Target, the flagellar protein FlhE from Alcaligenes (possibly a single domain of it): MKIRFSIASITFIIIQFFSLTSPAYAAASFWTGLQTIKLTSLGMHQFSYNPIQLGHTIPAGAKIHRIEAHMEGDQIDRIASQTYVCWNGTTQCVQMYGKHLTTRFFNDFDASKPIYVVVRVDNFGGLYPPAFSPTSVTVYYTY

Starting design, a 65-residue minibinder: MEITVTVRADSPDEALRILRELFDDFRRENGPDVELFASGEPGPDDRLDEDGPVEVKAVFSRRDQ

This is the structural model for those sequences.
């Protein structure tokens, strides 16, 4: 037999070539913001988590892969409220039930845009305002 | 006033736990009107959902204007 290359050998070379070019398209990272939200009255409160403070650390074209939000502290447990996590304004929102949210609702949205935590306080449950909650938003993205 | 910190950790979850502890310290020293902002770079070939090493740059600041 005069053939030195098998079909399997050619396939192996092609696979190795593609492996050398793939890592750049699989890049992923995250940004996170944490602030103590302050609820001073009944009604709507809005808190901005804007990644622009990180400057050029969020790559152009970064797309959301997942968002997580966490509210902490015992005071938030005593108030009656409704909480929303919104992308780039307050018109595209997901409701957060309880103190933790994980959502893919904003997937493929621009990851460099601000996230808003919107809280409507219905009742302070006997707390004298203000009520405080350390609240974080983490945006996982690909680019 | 801003303070910049770099955190190196064995995973994104560990980095976030460290940042939370640092935030609590910063808040105790500077009052409740503080915020943290951070961003990470994954290692080569790592995904965020994997336990890969990460370096996170964090900025701590006061919001009291």
């Amino acid at each position: 037999m005069k053939i030195r290359f098998s079909i399997a050998s050619i396939t192996f070379i092609i696979i190795q070539f593609f492996s050398l070019t793939s890592p750049a398209y699989a890049a992923a990272s995250f940004w996170t913001g944490l602030q103590t939200i302050k609820l001073t009255s009944l009604g709507m409160h809005q808190f901005s988590y804007n990644p622009i403070q990180l400057g050029h650390t969020i790559p152009a074209g970064a797309k959301i892969h997942r968002i997580e939000a966490h509210m902490e502290g015992d005071q938030i447990d005593r108030i009656a409220s409704q909480t929303y996590v919104c992308w780039n304004g307050t018109t595209q929102c997901v409701q957060m039930y309880g103190k933790h949210l994980t959502t893919r609702f904003f997937n493929d949205f621009d990851a460099s845009k601000p996230i808003y935590v919107v809280v409507r306080v219905d009742n302070f449950g006997g707390l004298y305002p203000p009520a405080f909650s350390p609240t974080s938003v983490t945006v996982y993205y690909t680019y | 006033m801003e303070i910049t910190v770099t955190v190196r950790a064995d995973s994104p979850d560990e980095a976030l736990r460290i940042l939370r502890e640092l935030f609590d310290d910063f808040r105790r020293e500077n009052g409740p009107d503080v915020e943290l902002f951070a961003s990470g770079e994954p290692g080569p070939d790592d995904r965020l959902d994997e336990d890969g090493p990460v370096e996170v740059k964090a900025v701590f600041s006061r919001r009291d204007q």

The site is an exposed strand edge of FlhE, roughly S29 to T36. The binder's second strand pairs with it backbone to backbone, its first helix lies against target F30, T32 and L34, and its short second helix sits by target A28. None of these binders has been made or assayed, so all structures and binding effects are predictions.

Each candidate changes the best binder so far, called the template, and is compared with it.

## Candidate 1: F23L and A38W

Binder F23, in the first helix, packs against target L34 and Q35, while A38 makes a backbone hydrogen bond with target T32. The pair is predicted to bind much more weakly, and no reliable pose emerges. Tryptophan may crowd the paired strands, or leucine may leave a gap under the helix.

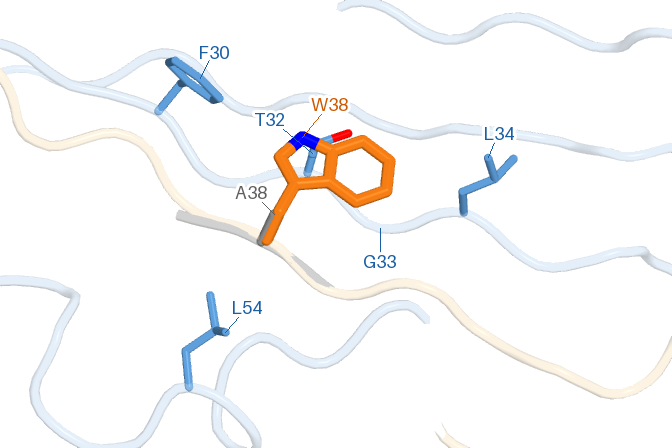
A38W overlaid on the template's pose near target F30, T32 and L34, with the old side chain gray, the new one orange and target residues blue. These views use one predicted model apiece and draw its polar contacts as dashes; the text counts only contacts that most of the models share.

## Candidate 2: G40S

Binder G40, at the end of the pairing strand, hydrogen-bonds through its backbone to target S29 and F30. Serine is predicted to impair binding. The model settles on no convincing complex, so the contacts cannot say why it does so in this template.

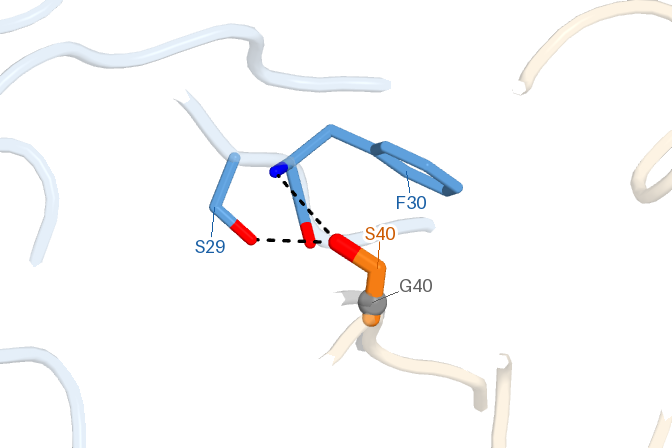
G40S beside target S29 and F30.

## Candidate 3: E35L and G40V

Binder E35 rests on target Q35 and hydrogen-bonds to target Q53, and G40 pairs with target F30. This is a predicted loss, again with an uncertain pose. Leucine cannot make the side-chain hydrogen bond, and branched valine may be too bulky at 40. Either could be responsible.

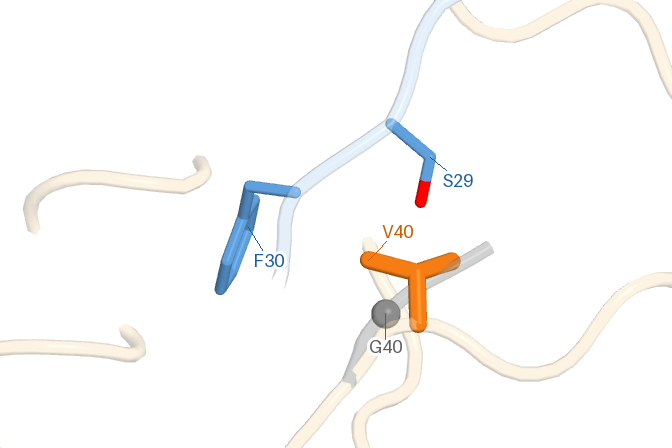
G40V beside target S29 and F30.

## Candidate 4: L36W

Binder L36 holds target L34 in two ways, by backbone pairing and by side-chain packing. Tryptophan is predicted to be strongly deleterious, and the binder can no longer be placed with confidence. The large indole ring probably does not fit where the two leucines meet.

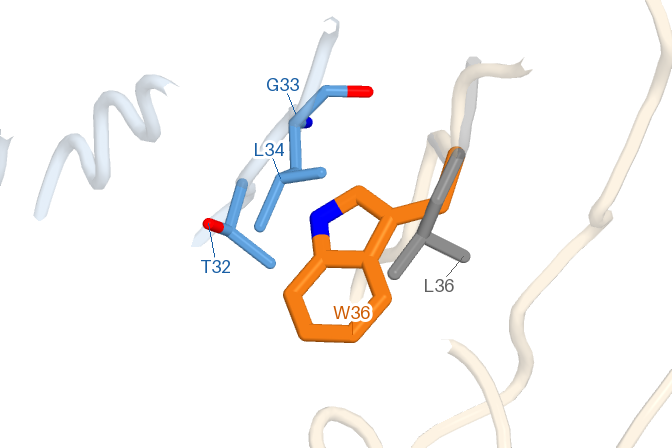
L36W with target T32, G33 and L34.

## Candidate 5: V34A, L36F and R63Q

Binder V34 only grazes the target, L36 packs on target L34, and R63, in the tail, hydrogen-bonds to target Q35 and the T36 backbone. The candidate is predicted to bind worse and has no dependable pose. Another aromatic at 36 suggests crowding again, though the other changes may contribute.

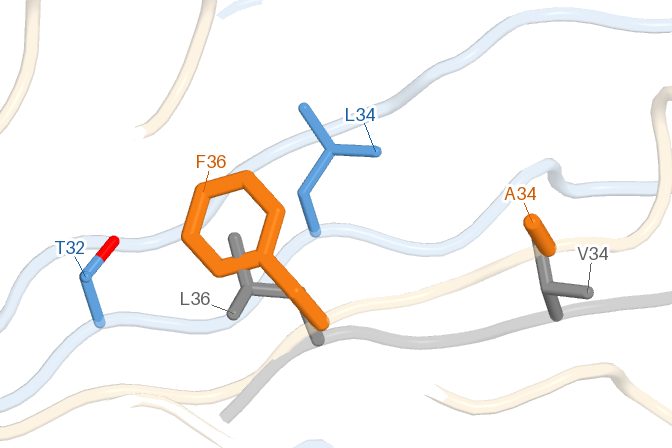
L36F and V34A near target T32 and L34.

## Candidate 6: F23Y

The ring of binder F23 lies against target L34 and Q35. Adding a hydroxyl brings a large predicted gain, and this becomes the template.

Y23 keeps the packing and hydrogen-bonds to both the side chain and backbone of target T36. Tyrosine likely suits this spot because its ring covers a nonpolar patch while its tip reaches polar partners. Farther away, binder L48 picks up target A26, and binder E50 bonds to target H65.

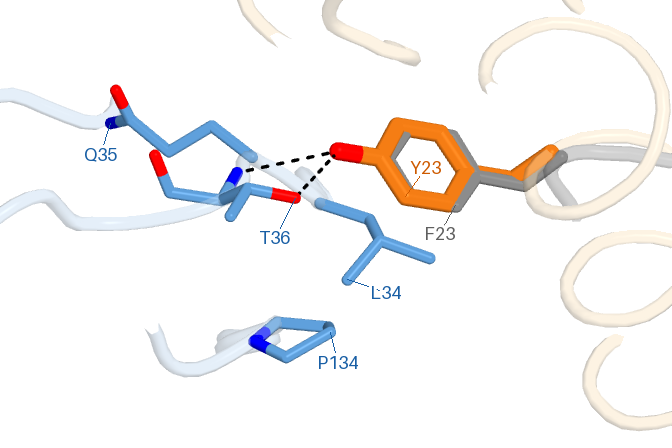
F23Y with target L34, Q35, T36 and P134.

## Candidate 7: F37L

Binder F37, on the pairing strand, touches target W31, G33, Y49, N50, P51, Q53 and L54. Leucine is predicted to be neutral, so the template stays.

L37 gives up target G33 and Y49 but keeps the rest, and binder E35 loses its bond to target Q53. A medium-sized hydrophobic side chain seems to be enough here.

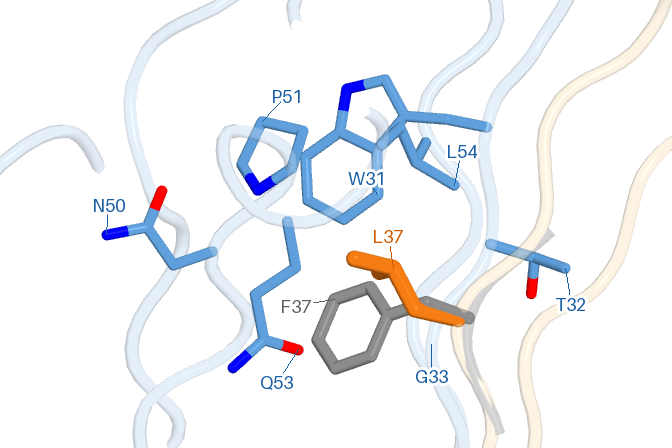
F37L near target W31, N50, P51, Q53 and L54.

## Candidate 8: L16A

Binder L16 projects from the first helix onto target F30 and T32. Alanine is predicted to bind far worse.

A16 makes no lasting contact. Its helix neighbors suffer too, with P12 leaving target F30 and R20 no longer packing on target E72. The leucine probably seats the whole helix, and a methyl group is too short for that.

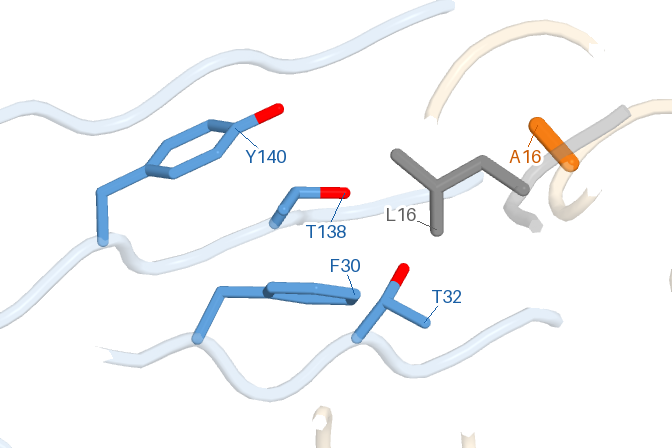
L16A near target F30, T32, T138 and Y140.

## Candidate 9: D13S, R20T and R63A

Binder D13 brushes target Y140, R20 forms a salt bridge with target E72, and R63 hydrogen-bonds to target Q35 and T36. Together the changes are predicted to impair binding severely.

S13 and A63 are out of contact, and T20 just reaches target L34. The pose shifts, and a new salt bridge from binder D49 to target R66 does not compensate. Losing the bridge to E72 is a plausible cause, but it is not isolated.

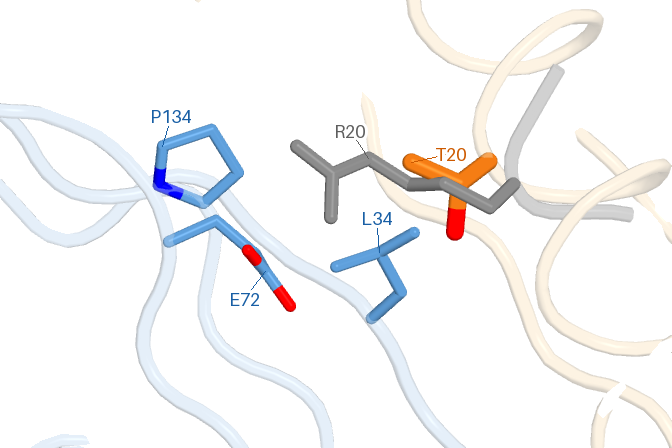
R20T with target L34, E72 and P134.

## Candidate 10: F37L, S39Q and R63L

Binder F37 covers the patch around target W31 and L54, S39 makes only glancing contacts there, and R63 bonds to target Q35 and T36. The combination is predicted to bind more tightly, and all three changes are carried forward.

The longer Q39 hydrogen-bonds to target T57 and Y141 and packs against T57 and I58. L37 still touches target N50, Q53 and L54, while L63 trades its hydrogen bonds for packing on target Q35. Since F37L alone is neutral, the reach of Q39 is an attractive explanation, although L63 may share the credit.

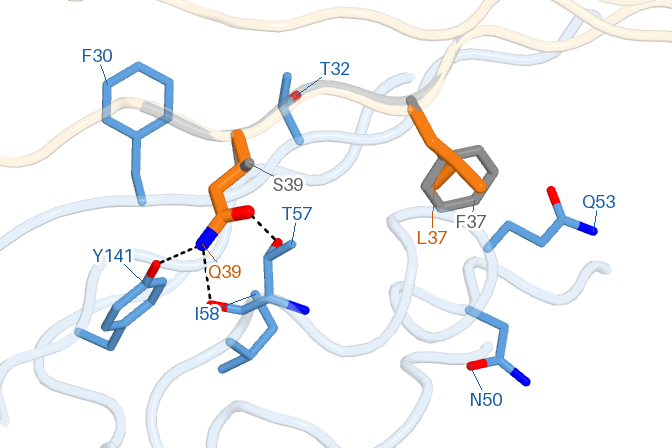
F37L and S39Q near target N50, Q53, T57, I58 and Y141.

## Candidate 11: D49F

Binder D49, in the short helix, has no persistent target contact. Phenylalanine leaves predicted binding about the same and is not kept.

F49 packs on target A28, S29, H65, Y140 and T142, so the contacts do not explain the flat result. Touching more surface does not guarantee a better design.

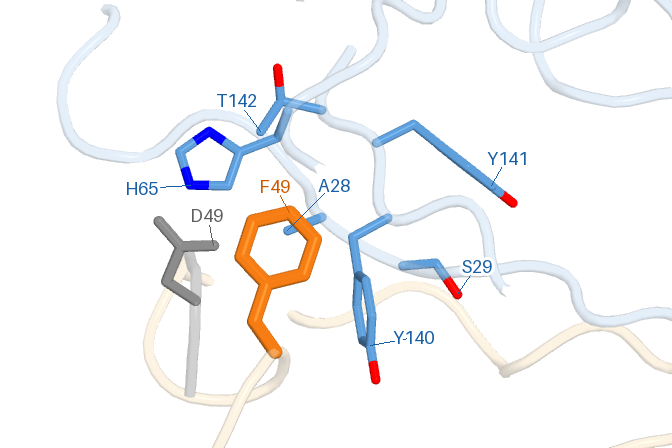
D49F near target A28, S29, H65, Y140 and T142.

## Candidate 12: L16Q, L36H and S61H

Binder L16 packs on target T32, L36 packs on target L34, and S61, in the third strand, skims target Q53. The result is a large predicted loss.

Q16 hydrogen-bonds to target T138, H61 bonds to target Q53, and H36 keeps the leucine's contacts. Binder P12 loses target F30. The new bonds probably fail to repay the replacement of two leucines with polar side chains, which are costly to shield from water.

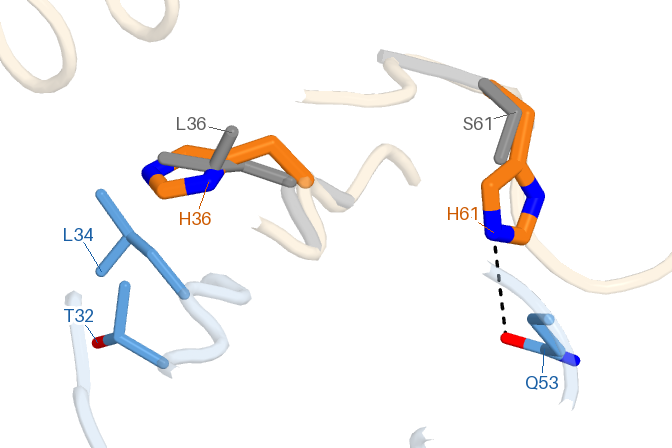
L36H and S61H with target T32, L34 and Q53.

## Candidate 13: V34P, E35R and D49R

Binder V34 and E35 lightly touch the target around L34 and Q35, and D49 has no steady partner. This set is predicted to bind much more weakly.

P34 and R35 remain marginal and R49 finds no partner, so the contacts reveal little. Proline may distort the start of the pairing strand, or the substantial shift toward positive charge may be unfavorable.

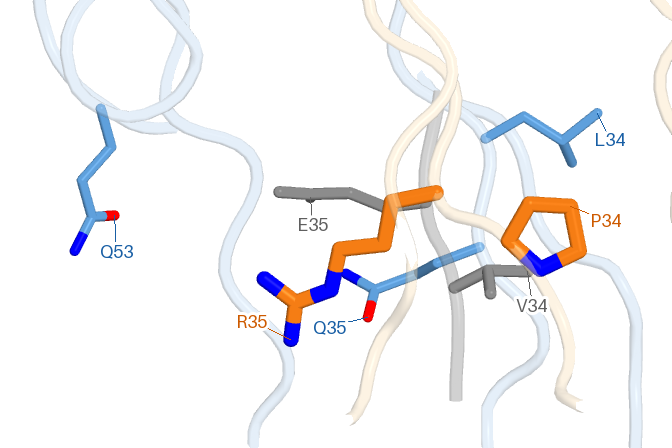
E35R and V34P near target L34, Q35 and Q53.

## Candidate 14: L16Q and E35N

Binder L16 sits on target T32, while E35 grazes target L34, Q35 and Q53. The two changes are predicted to be strongly deleterious.

Q16 again swaps packing for a hydrogen bond to target T138, and N35 stays peripheral. Given the alanine result, losing the leucine's nonpolar bulk is the likelier cause.

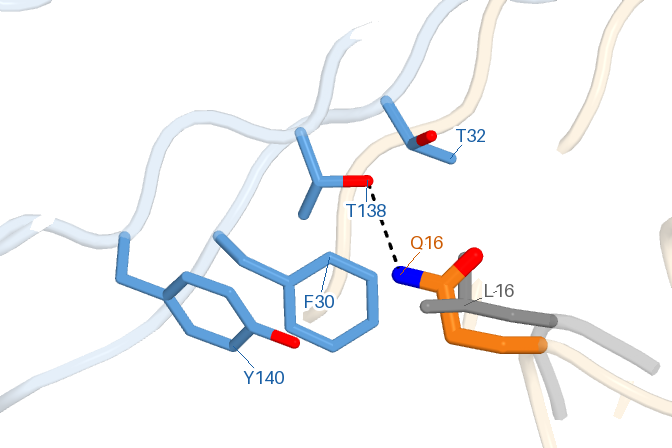
L16Q near target F30, T32, T138 and Y140.

## Candidate 15: E35Q and R47I

Binder E35 has only light contacts, and R47, in the short helix, barely reaches target A26 and A28. The pair is predicted to improve binding and gives the new template.

Q35 packs on target L54, and I47 packs on target S29 and F30. In the binder's nearby loop, P42 meets target Y143 and G43 pairs with the backbone of target A28. Isoleucine may help this end settle against the target, extending the strand pairing, though the two changes are not separated.

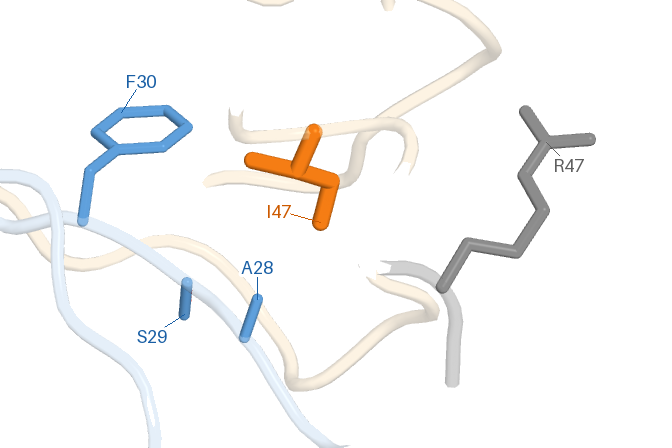
R47I near target A28, S29 and F30, with the earlier binder overlaid on the new pose.

## Candidate 16: P32F, A38V and E50W

Binder P32, in a loop, brushes target T36, and A38 pairs with target T32. Binder E50 forms a salt bridge with target R66 and a hydrogen bond with Y140, but lies near the like-charged E68. The candidate is predicted to bind far worse.

F32 packs on target T36 and F132, and V38 keeps its backbone bond. W50 loses steady contact, while binder P12 and I47 both leave target F30. The missing salt bridge could be responsible, as could extra bulk at 38.

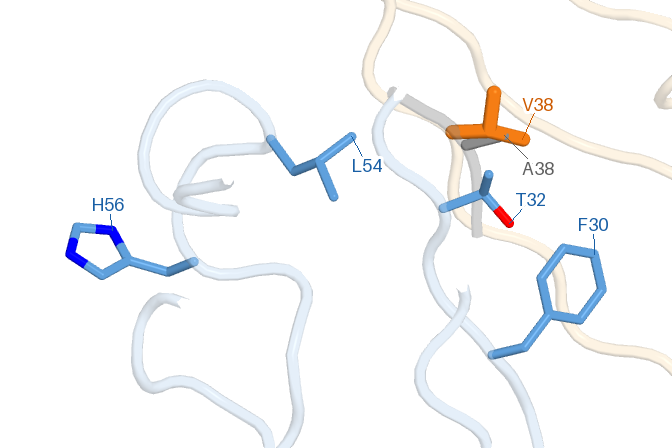
A38V near target F30, T32, L54 and H56.

## Candidate 17: L37I and E41R

Binder L37 packs on target N50, Q53 and L54, and the backbone of E41 bonds to target S29. The changes are predicted to be neutral and are not adopted.

I37 packs on target P51, L54 and H56 instead, and R41 loses the bond to S29. Position 37 again looks tolerant of different hydrophobic shapes.

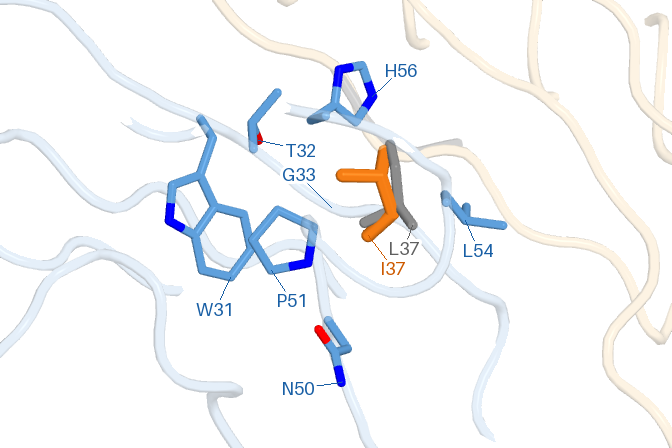
L37I near target N50, P51, L54 and H56.

## Candidate 18: L19E

Binder L19, in the first helix, only just touches target T32. Glutamate causes a large predicted loss.

E19 touches T32 just as lightly, but binder P42, I47 and L48 lose packing on target Y143, F30 and T142, respectively. The leucine probably belongs to the binder's own core, where a charge would unsettle the fold that presents those residues.

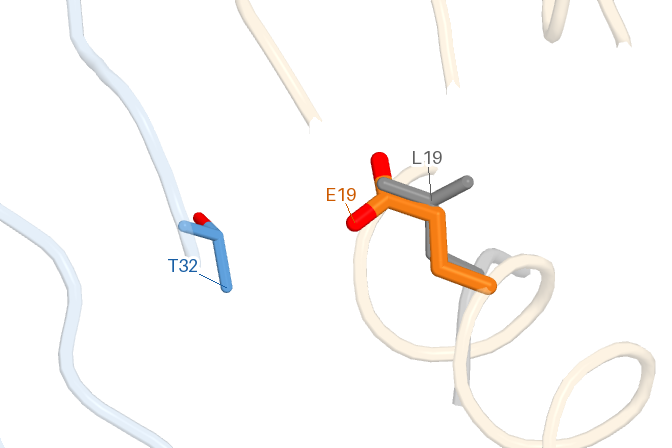
L19E beside target T32.

## Candidate 19: G40S and D45E

Binder G40 bonds through its backbone to target S29 and F30, and D45, in the short helix, grazes target A26, A28 and T142. The pair is predicted to be beneficial, and both changes are kept.

S40 preserves the backbone bonds, packs on target F30, and adds hydrogen bonds to target S29 and the F30 backbone. E45 stays peripheral, and binder E41 loses its bond to S29. Serine looks like the main contributor, yet on its own it is a predicted loss in the starting design. Its value may depend on the intervening changes or on E45.

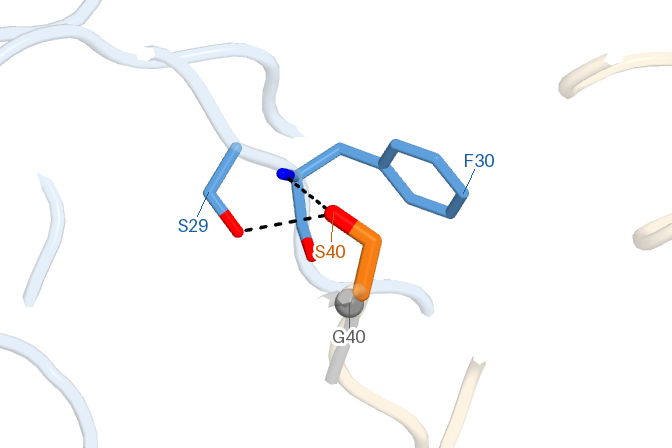
G40S beside target S29 and F30.

## The design and the site

Candidate 19 is the best overall. It carries F23Y, E35Q, F37L, S39Q, G40S, D45E, R47I and R63L, and is predicted to bind far better than the starting design, with a confidently modelled interface.

Final sequence: MEITVTVRADSPDEALRILRELYDDFRRENGPDVQLLAQSEPGPEDILDEDGPVEVKAVFSRLDQ

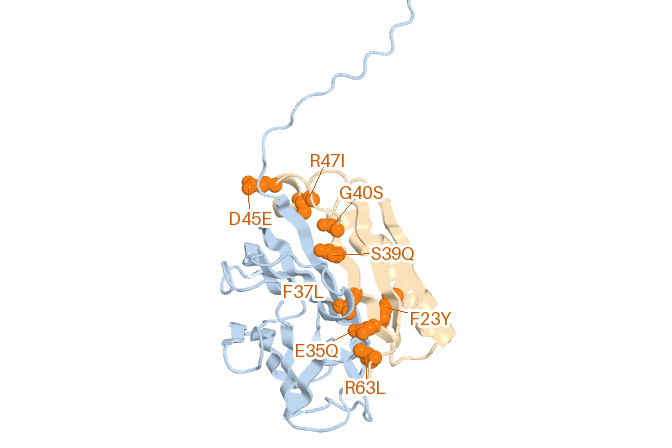
The final complex, with the target pale blue, the binder pale orange and side chains that differ from the start as orange spheres.

The predictions favor a binder that pairs with FlhE's strand edge, using backbone groups at binder positions 36, 38, 40 and 43 against target L34, T32, F30 and A28. Along that strand they favor leucine at 36, a small residue at 38, a hydrophobic side chain at 37 and glutamine at 39 to reach target T57 and Y141. Serine at 40 is favored only in the later setting.

On the first helix, the clearest preferences are leucine at 16 and 19, and tyrosine at 23 to combine packing with hydrogen bonds to target T36. Evidence from combined changes also supports glutamine at 35, isoleucine at 47 against target F30, and keeping the salt bridges from binder R20 to target E72 and from binder E50 to target R66.

The predictions argue against large rings at 36, small or polar residues at 16 and a negative charge at 19, and more tentatively against bulk at 38 or 40. New peripheral contacts seem a poor trade for disturbing the hydrophobic packing that holds helix and strand against the target.